# Reshaping a nanobody against an ascorbate-specific EIIA protein

We start with a nanobody of 113 residues, sitting with all three of its binding loops against the target, the ascorbate-specific PTS system EIIA component from Bacillota. Every structure and outcome here is a computed prediction, with nothing measured at the bench.

The target sequence: MIEYKYIQVKDAIKDWKEAIRIGAKPLLEDNIISDNYIEQMINNVIKMGPYIVIAENIAIPHARPEDGAYKSAISILKLRDKVKFGEERQVNTIIVLASANDEKHIETLKKISNVLSDKTNYNKLINTESVAEIYNIWNHKD

The starting binder: EVQLVESGGGVVQPGGSLRLSCVASRISLRGRFLAWYRQTPGNQRDWLATISLLGYAYYADSVKGRFTVSRDNAKNTVYLQMNSLRPEDTALYYCRDQNFDYWGQGTLVTVSS

Predicted complex (target, then binder):
């Protein structure tokens, strides 16, 4: 689901739009998504507010596959200093979701929900700065 | 096929309260962003509220403070609690997965004295 090169740790990002762009950059560089996909993720937040903040410290920017996702993958941007999404929400973990079709979109969201519903995984994800720990949360041995 | 069914609409006086239900069948609500919309005749559907997969809720300014969205994954149900209802809230109310572009029949709410 996630590769080591899709995991970034940074000190700070100036605002939520830049957080989405920086978080998406590894997927863009690997042709997983298009520039339009990034713009649609930003537009969704402008239109509907910061609904992508799904829990304390965690945002999941995403758009629809037809907006320009060619393959299914996630990227993770960890921030040492939180970024604000609107007046009342701030996050230190940005999980960019790309899904090639509607079926894979639901499958990936279900996996994210299952992983983050485990309190140990959730707490480790929001508190860690280790790329290896982040990788291991998402890539269980199958 | 549409697998989210709205219910709980009815006639209520101004200032009253009503709770809408949205029941999923054959699908699980886990992993889904669920949203409520409403529509008056001749107009586009208006977004009202979204509840995230882990339970954070977001509201349009027109309903903030009056409406509350909640979810119960064990009952495969999402709710819209509507308080302090006004005649302007009269509409057909829809529930959907925010990431999919399909619509059910909705449930009618009429606020009238």
């Amino acid at each position: 689901m996630i590769e080591y090169k899709y995991i970034q740790v940074k000190d700070a990002i100036k605002d939520w739009k830049e957080a989405i762009r920086i978080g998406a950059k590894p997927l863009l560089e690997d042709n997983i998504i298009s520039d339009n996909y990034i713009e649609q993720m930003i537009n969704n937040v402008i239109k509907m507010g910061p609904y992508i903040v799904i829990a304390e410290n965690i945002a999941i920017p995403h758009a629809r596959p037809e907006d320009g996702a060619y393959k299914s993958a996630i990227s993770i941007l960890k921030l040492r200093d939180k970024v604000k999404f609107g007046e009342e929400r701030q996050v230190n973990t940005i999980i960019v979701l790309a899904s090639a079709n509607d079926e894979k979109h639901i499958e990936t969201l279900k996996k994210i929900s299952n992983v983050l519903s485990d309190k140990t995984n959730y707490n480790k994800l929001i508190n860690t700065e280790s790329v290896a720990e982040i990788y291991n949360i998402w890539n269980h041995k199958d | 096929e549409v697998q989210l069914v709205e219910s709980g609409g009815g006639v209520v006086q101004p200032g009253g309260s009503l709770r809408l239900s949205c029941v999923a069948s054959r699908i699980s609500l886990r992993g889904r962003f669920l949203a409520w919309y409403r529509q008056t005749p001749g107009n586009q559907r208006d977004w009202l509220a979204t509840i995230s997969l882990l339970g954070y809720a977001y509201y349009a300014d027109s309903v903030k403070g009056r409406f509350t969205v909640s979810r119960d994954n064990a009952k495969n149900t999402v709710y819209l609690q509507m308080n302090s209802l006004r005649p302007e809230d009269t509409a057909l109310y829809y529930c959907r997965d925010q990431n999919f572009d399909y619509w059910g029949q909705g449930t009618l709410v009429t606020v009238s004295s």

We number sequentially along each chain, without an antibody numbering scheme. In CDR1, binder Phe33 rests on target Tyr51, Ile54, His62 and Leu109. In CDR2, binder Ser52, Leu53, Leu54 and Tyr56 gather around target Ile54. In CDR3, binder Asn99 hydrogen bonds to target His62 and His105. Each mutant is built from, and compared with, the best design so far, which we call the parent sequence.

## Leucine 53 to tryptophan, phenylalanine 100 to tyrosine

We begin with the mutant leucine 53 to tryptophan plus phenylalanine 100 to tyrosine; predicted target binding is diminished. Trp53 keeps leucine's contacts with target Ile54 and Ser113, reaches Ile60 and hydrogen bonds to Ser113. Binder Tyr100 holds target Ile106 but loses Asp102. Either larger side chain could be responsible, and we keep the parent sequence.

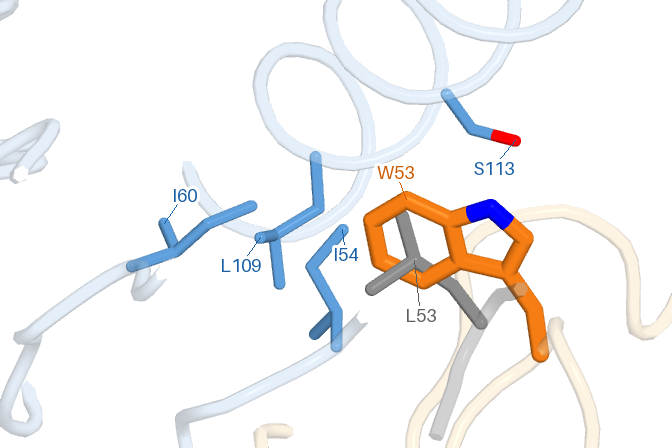
Leucine 53 to tryptophan, with the old side chain gray, the new one orange, and target Ile54, Ile60, Leu109 and Ser113 blue. These views use one predicted model apiece and draw its polar contacts as dashes; the text goes by what most predictions agree on, which may be fewer bonds.

## Arginine 32 to tyrosine, leucine 53 to phenylalanine, glycine 55 to leucine

Modelled binding strength for this triple mutant seems about level with the parent sequence. Phe53 extends its hydrophobic contact to target Ile60, Leu109 and Ile112. Meanwhile, binder Tyr32 only grazes target Ile106, where arginine rested, and binder Leu55 finds no lasting partner. Gains and losses may cancel, and none of these mutations is kept.

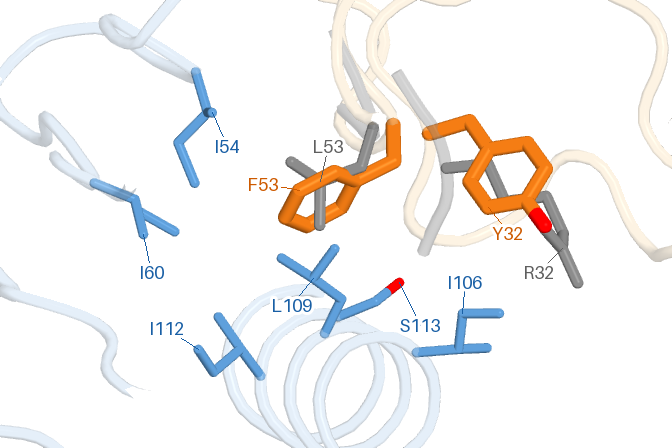
Leucine 53 to phenylalanine and arginine 32 to tyrosine, with target Ile54, Ile60, Ile106, Leu109 and Ile112.

## Glycine 31 to arginine, leucine 53 to valine

Carrying glycine 31 to arginine and leucine 53 to valine, the binder is predicted to interact far more weakly than the parent sequence, which stays. The mutant cannot be placed reliably, so we have no new contacts to read. Gly31 lies close to target Leu109 and Lys110, where a long, positive arginine might be crowded or repelled. Valine might also be too short to cover target Ile54 and Ser113.

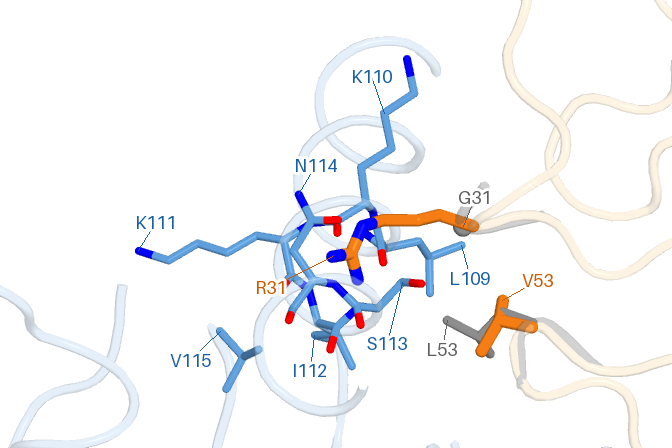
Leucine 53 to valine and glycine 31 to arginine, laid onto the earlier pose beside target Leu109 through Val115.

## Leucine 53 to isoleucine, glutamine 98 to leucine

Adding leucine 53 to isoleucine and glutamine 98 to leucine should, by prediction, make binding tighter. Their partners are unchanged: target Ile54 and Ser113 for position 53, and target Met48 and Tyr51 for position 98. Leucine plausibly suits that methionine and aromatic ring better than a polar amide does, although we cannot separate the two mutations. Nearby, binder Phe33 picks up target Ile60, and binder Phe100 picks up target Arg64. Both mutations enter the parent sequence.

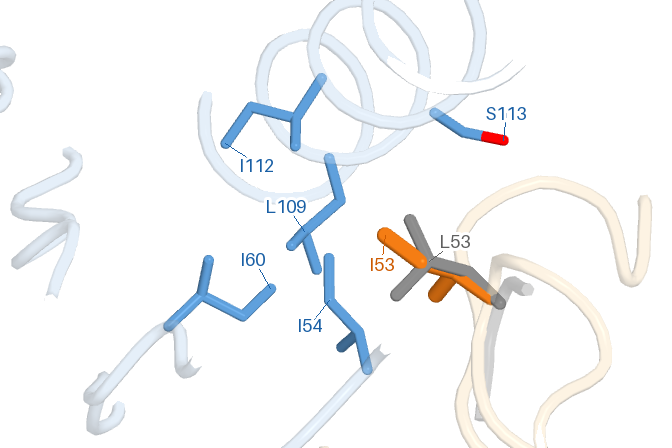
Leucine 53 to isoleucine among target Ile54, Ile60, Leu109, Ile112 and Ser113.

## Phenylalanine 33 to methionine, tyrosine 58 to glutamate

After phenylalanine 33 to methionine and tyrosine 58 to glutamate, computed affinity is lower. Met33 gives up the ring's contacts with target Ile60 and Leu109. Binder Glu58 forms a salt bridge with target Arg89 but loses tyrosine's hydrogen bond to the backbone of target Val53. The new charge pair apparently fails to repay those losses, so we leave both mutations behind.

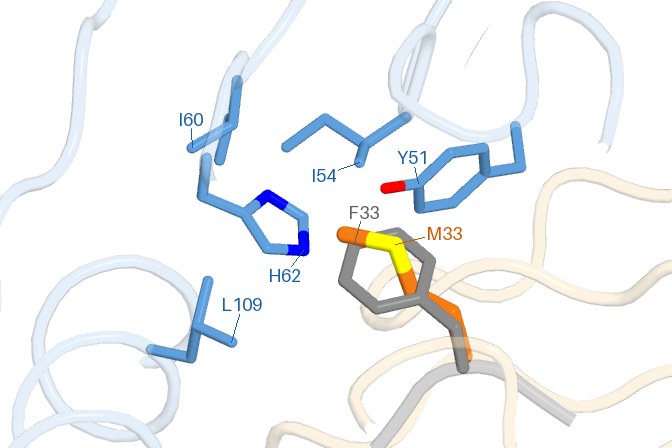
Phenylalanine 33 to methionine, with target Tyr51, Ile54, Ile60, His62 and Leu109.

## Phenylalanine 33 to leucine, phenylalanine 100 to tyrosine

Phenylalanine 33 to leucine with phenylalanine 100 to tyrosine is expected to lower affinity sharply. No trustworthy arrangement of the complex emerges. In the parent sequence, which we retain, Phe33 spans a largely hydrophobic patch and Phe100 lies against target Arg64, Asp102, His105 and Ile106. Both rings may matter, since we have now seen two setbacks involving each, but neither has been changed alone.

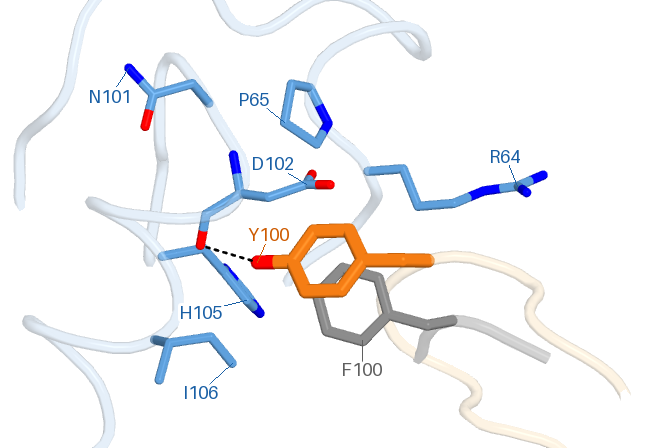
Phenylalanine 100 to tyrosine, with target Arg64, Asp102, His105 and Ile106.

## Arginine 32 to glycine, threonine 50 to serine, tyrosine 58 to glycine

This mutant shortens all three residues; modelled target binding is diminished. Gly32 no longer reaches target Ile106. Binder Gly58 loses both the packing and the hydrogen bond at target Val53, while binder position 50 is peripheral before and after. Lost contact and more flexible loops are both plausible costs, and the parent sequence stands.

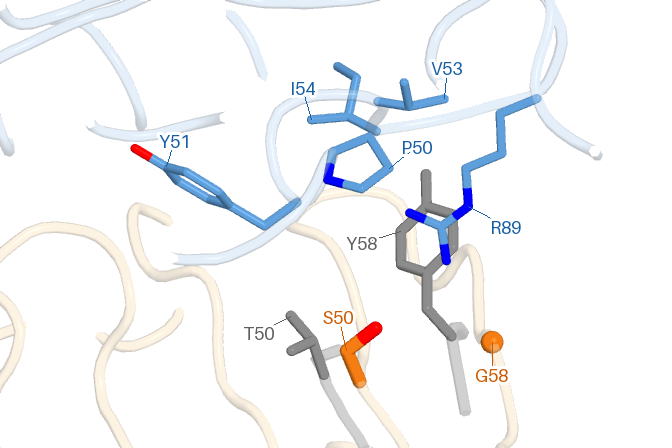
Tyrosine 58 to glycine and threonine 50 to serine, near target Pro50, Tyr51, Val53 and Arg89.

## Tyrosine 56 to isoleucine, leucine 98 to serine

Predicted binding strength with tyrosine 56 to isoleucine and leucine 98 to serine seems lower than for the parent sequence. Ile56 still meets target Ile54 and Ala55, but tyrosine's hydrogen bond to target Glu56 is gone. Binder Ser98 keeps target Tyr51 and lets go of Met48. Each smaller residue covers less of the target, which may explain the decline. Neither is kept.

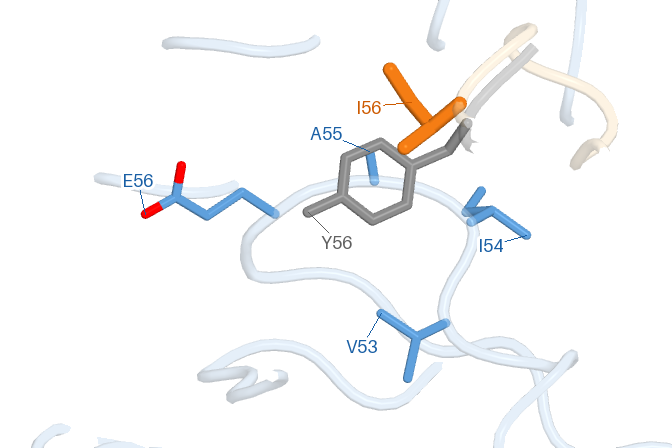
Tyrosine 56 to isoleucine beside target Val53, Ile54, Ala55 and Glu56.

## Serine 28 to glutamate, leucine 98 to tryptophan

Carrying serine 28 to glutamate and leucine 98 to tryptophan, the binder forms a weaker modelled interaction than the parent sequence. Locally, both look attractive: Glu28 makes a salt bridge with target Lys110, and binder Trp98 adds target Asn44. But look elsewhere. Binder Phe33 loses target Leu109, and binder Phe100 loses target Arg64. Perhaps the bulky indole displaces its neighbours; we keep the parent sequence.

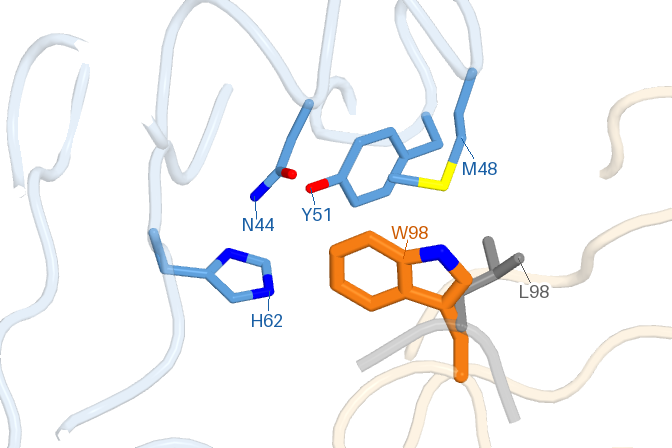
Leucine 98 to tryptophan, with target Asn44, Met48, Tyr51 and His62.

## Arginine 30 to asparagine, leucine 54 to tyrosine, tyrosine 58 to phenylalanine

Adding these three mutations is predicted to make binding far weaker, and the nanobody now sits differently. Asn30 loses arginine's contacts with target Lys110 and Asn114. Binder position 54 moves from target Ile54, Ser113 and Leu116 over to His105 and Leu109, while binder Phe58 occupies the vacated patch. With the whole interface rearranged, we cannot blame one mutation, and we keep none.

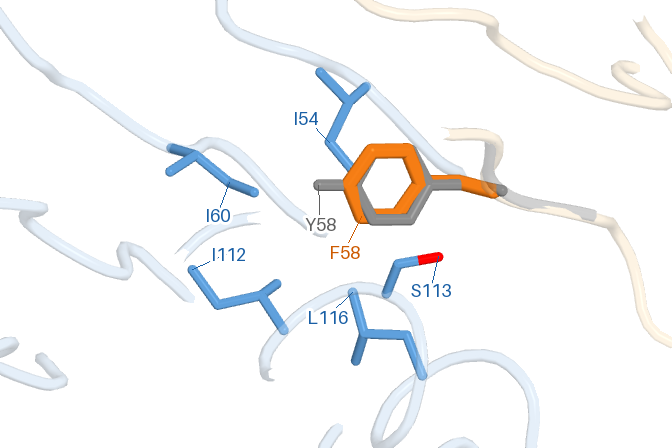
Tyrosine 58 to phenylalanine, with the old binder laid onto the new pose near target Ile54, Ile60, Ile112, Ser113 and Leu116.

## Arginine 32 to glycine, leucine 98 to isoleucine

After arginine 32 to glycine and leucine 98 to isoleucine, predicted affinity is lower. Gly32 again abandons target Ile106. Binder Ile98 keeps leucine's partners, yet binder Asn99 loses its hydrogen bond to target His105, and binder Phe100 leaves target Arg64. Either mutation might be shifting CDR3. The parent sequence is unchanged.

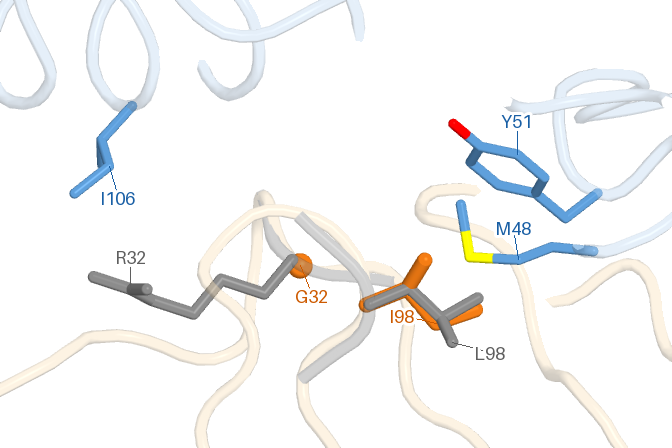
Leucine 98 to isoleucine and arginine 32 to glycine, with target Met48, Tyr51 and Ile106.

## Alanine 57 to glycine, tyrosine 58 to arginine

Alanine 57 to glycine with tyrosine 58 to arginine is expected to leave affinity roughly intact. Arg58 trades target Val53 and Arg89 for Gly49, Pro50 and a hydrogen bond to the Met48 backbone. The backbone of binder Gly57 now hydrogen bonds to target Arg89. This looks like an even exchange, and the parent sequence stays.

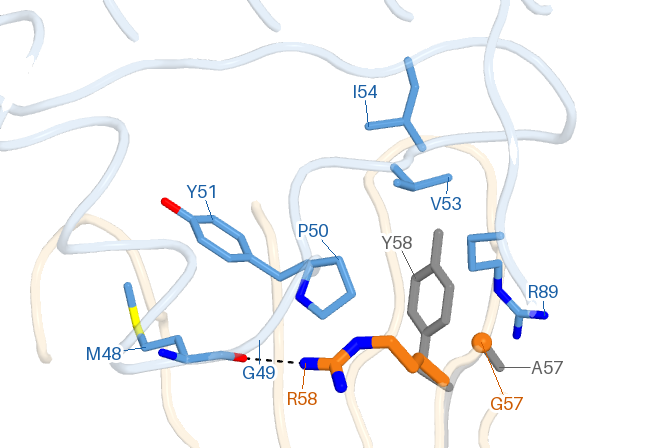
Tyrosine 58 to arginine and alanine 57 to glycine, with target Met48, Gly49, Pro50, Val53 and Arg89.

## Arginine 30 to aspartate, tyrosine 58 to arginine

Now the mutant arginine 30 to aspartate plus tyrosine 58 to arginine; predicted target binding is enhanced. Asp30 stays against target Lys110 but loses the hydrogen bond to Asn114. Binder Arg58 rests on target Pro50, without tyrosine's bond to Val53. The contacts alone do not explain the gain. Replacing a positive charge beside target Lys110 may relieve repulsion, though no salt bridge appears. We carry both mutations forward.

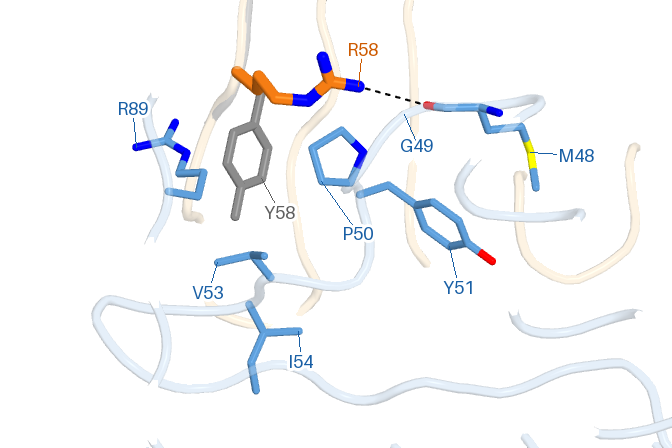
Tyrosine 58 to arginine beside target Met48, Gly49, Pro50, Val53 and Arg89.

## Leucine 54 to isoleucine, tyrosine 56 to asparagine, phenylalanine 100 to isoleucine

Computed binding strength for this triple mutant seems far lower than for the parent sequence. The binder's new Ile54 keeps target Ser113 but loses target Ile54 and Leu116. Binder Asn56 swaps broad ring packing for a hydrogen bond to the target Ile54 backbone. Binder Ile100 likewise loses its packing and holds target Arg64 through its own backbone. The polar contacts seem poor compensation for so much lost coverage, and we discard the mutant.

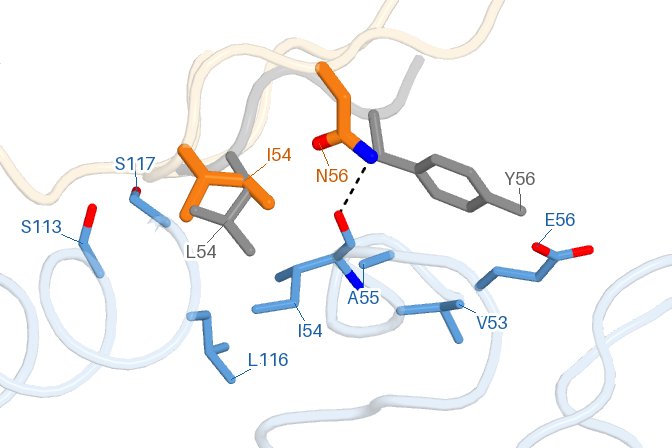
Tyrosine 56 to asparagine and leucine 54 to isoleucine, with target Val53, Ile54, Ala55, Ser113 and Leu116.

## Serine 28 to threonine, glycine 55 to alanine, asparagine 99 to aspartate

Carrying these three mutations, the binder forms a stronger predicted interaction than the parent sequence. Where Asn99 bonds only to target His105, binder Asp99 hydrogen bonds to target His62 as well, and its backbone engages target Arg64. A carboxylate is a good acceptor between histidines, especially if either is protonated. Binder Thr28 still only brushes target Lys110, and binder Ala55 has no steady partner. Aspartate is thus the likeliest contributor, though the others could help shape the loops. All three join the parent sequence.

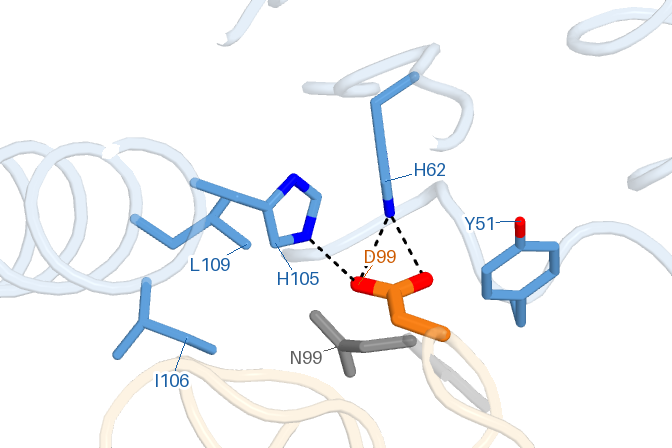
Asparagine 99 to aspartate, with target Tyr51, His62, His105, Ile106 and Leu109.

## Tyrosine 56 to isoleucine, leucine 98 to methionine, aspartate 99 to leucine

Adding this set of mutations is expected to make binding far weaker. Leu99 sits against target His62, Ala63, Arg64 and His105, but all of aspartate's hydrogen bonds vanish. Binder Ile56 loses target Val53 and Arg89, while binder Met98 keeps leucine's partners. Covering polar groups with a nonpolar side chain is probably costly, alongside the lost tyrosine packing. We keep the parent sequence.

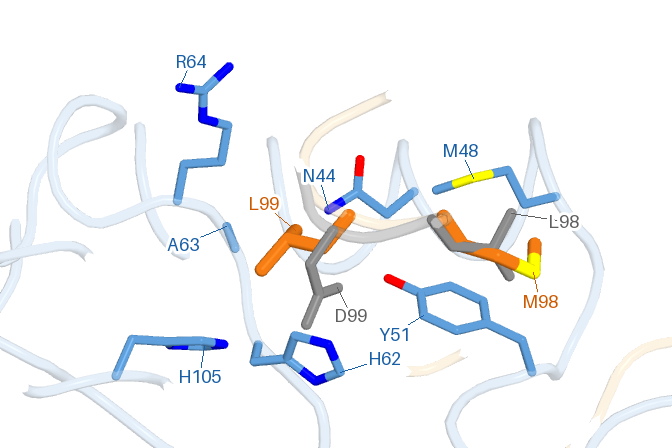
Aspartate 99 to leucine and leucine 98 to methionine, with target Met48, Tyr51, His62, Arg64 and His105.

## The resulting design and what the target asks for

Our best design has this sequence: EVQLVESGGGVVQPGGSLRLSCVASRITLDGRFLAWYRQTPGNQRDWLATISILAYARYADSVKGRFTVSRDNAKNTVYLQMNSLRPEDTALYYCRDLDFDYWGQGTLVTVSS

It carries Thr28, Asp30, Ile53, Ala55, Arg58, Leu98 and Asp99. Its predicted binding is far better than that of the starting design, and its interface is modelled with confidence.

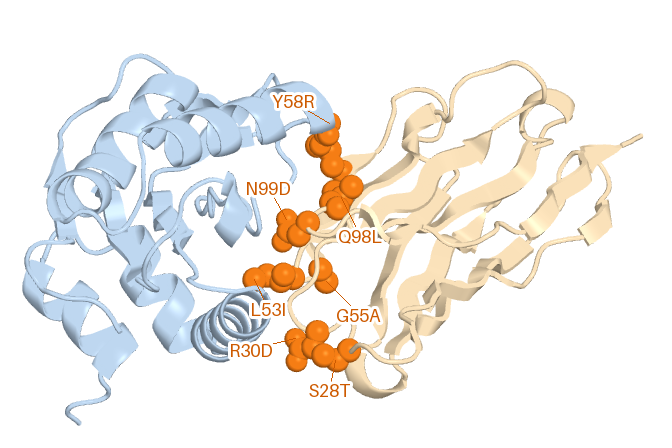
The whole final complex, with the target pale blue, the binder pale orange, and side chains that differ from the start as orange spheres.

So what do the predictions favor? Remember that every mutation came with others, so these preferences are inferences. First, they favor broad hydrophobic coverage around target Ile54, supplied by binder Phe33, Ile53, Leu54 and Tyr56. Second, in CDR3, they favor a leucine at 98 against target Met48 and Tyr51, an acceptor such as aspartate at 99 between target His62 and His105, and phenylalanine at 100. At the edges, they favor keeping binder Arg32 on target Ile106, and pairing binder Arg58 with an aspartate at 30, beside target Lys110.

The predictions argue against trimming the rings at binder positions 33, 56 and 100, putting tyrosine at 100, placing a large positive residue at 31, or making 99 nonpolar. They also caution against buying a new salt bridge or hydrogen bond at the expense of the central packing.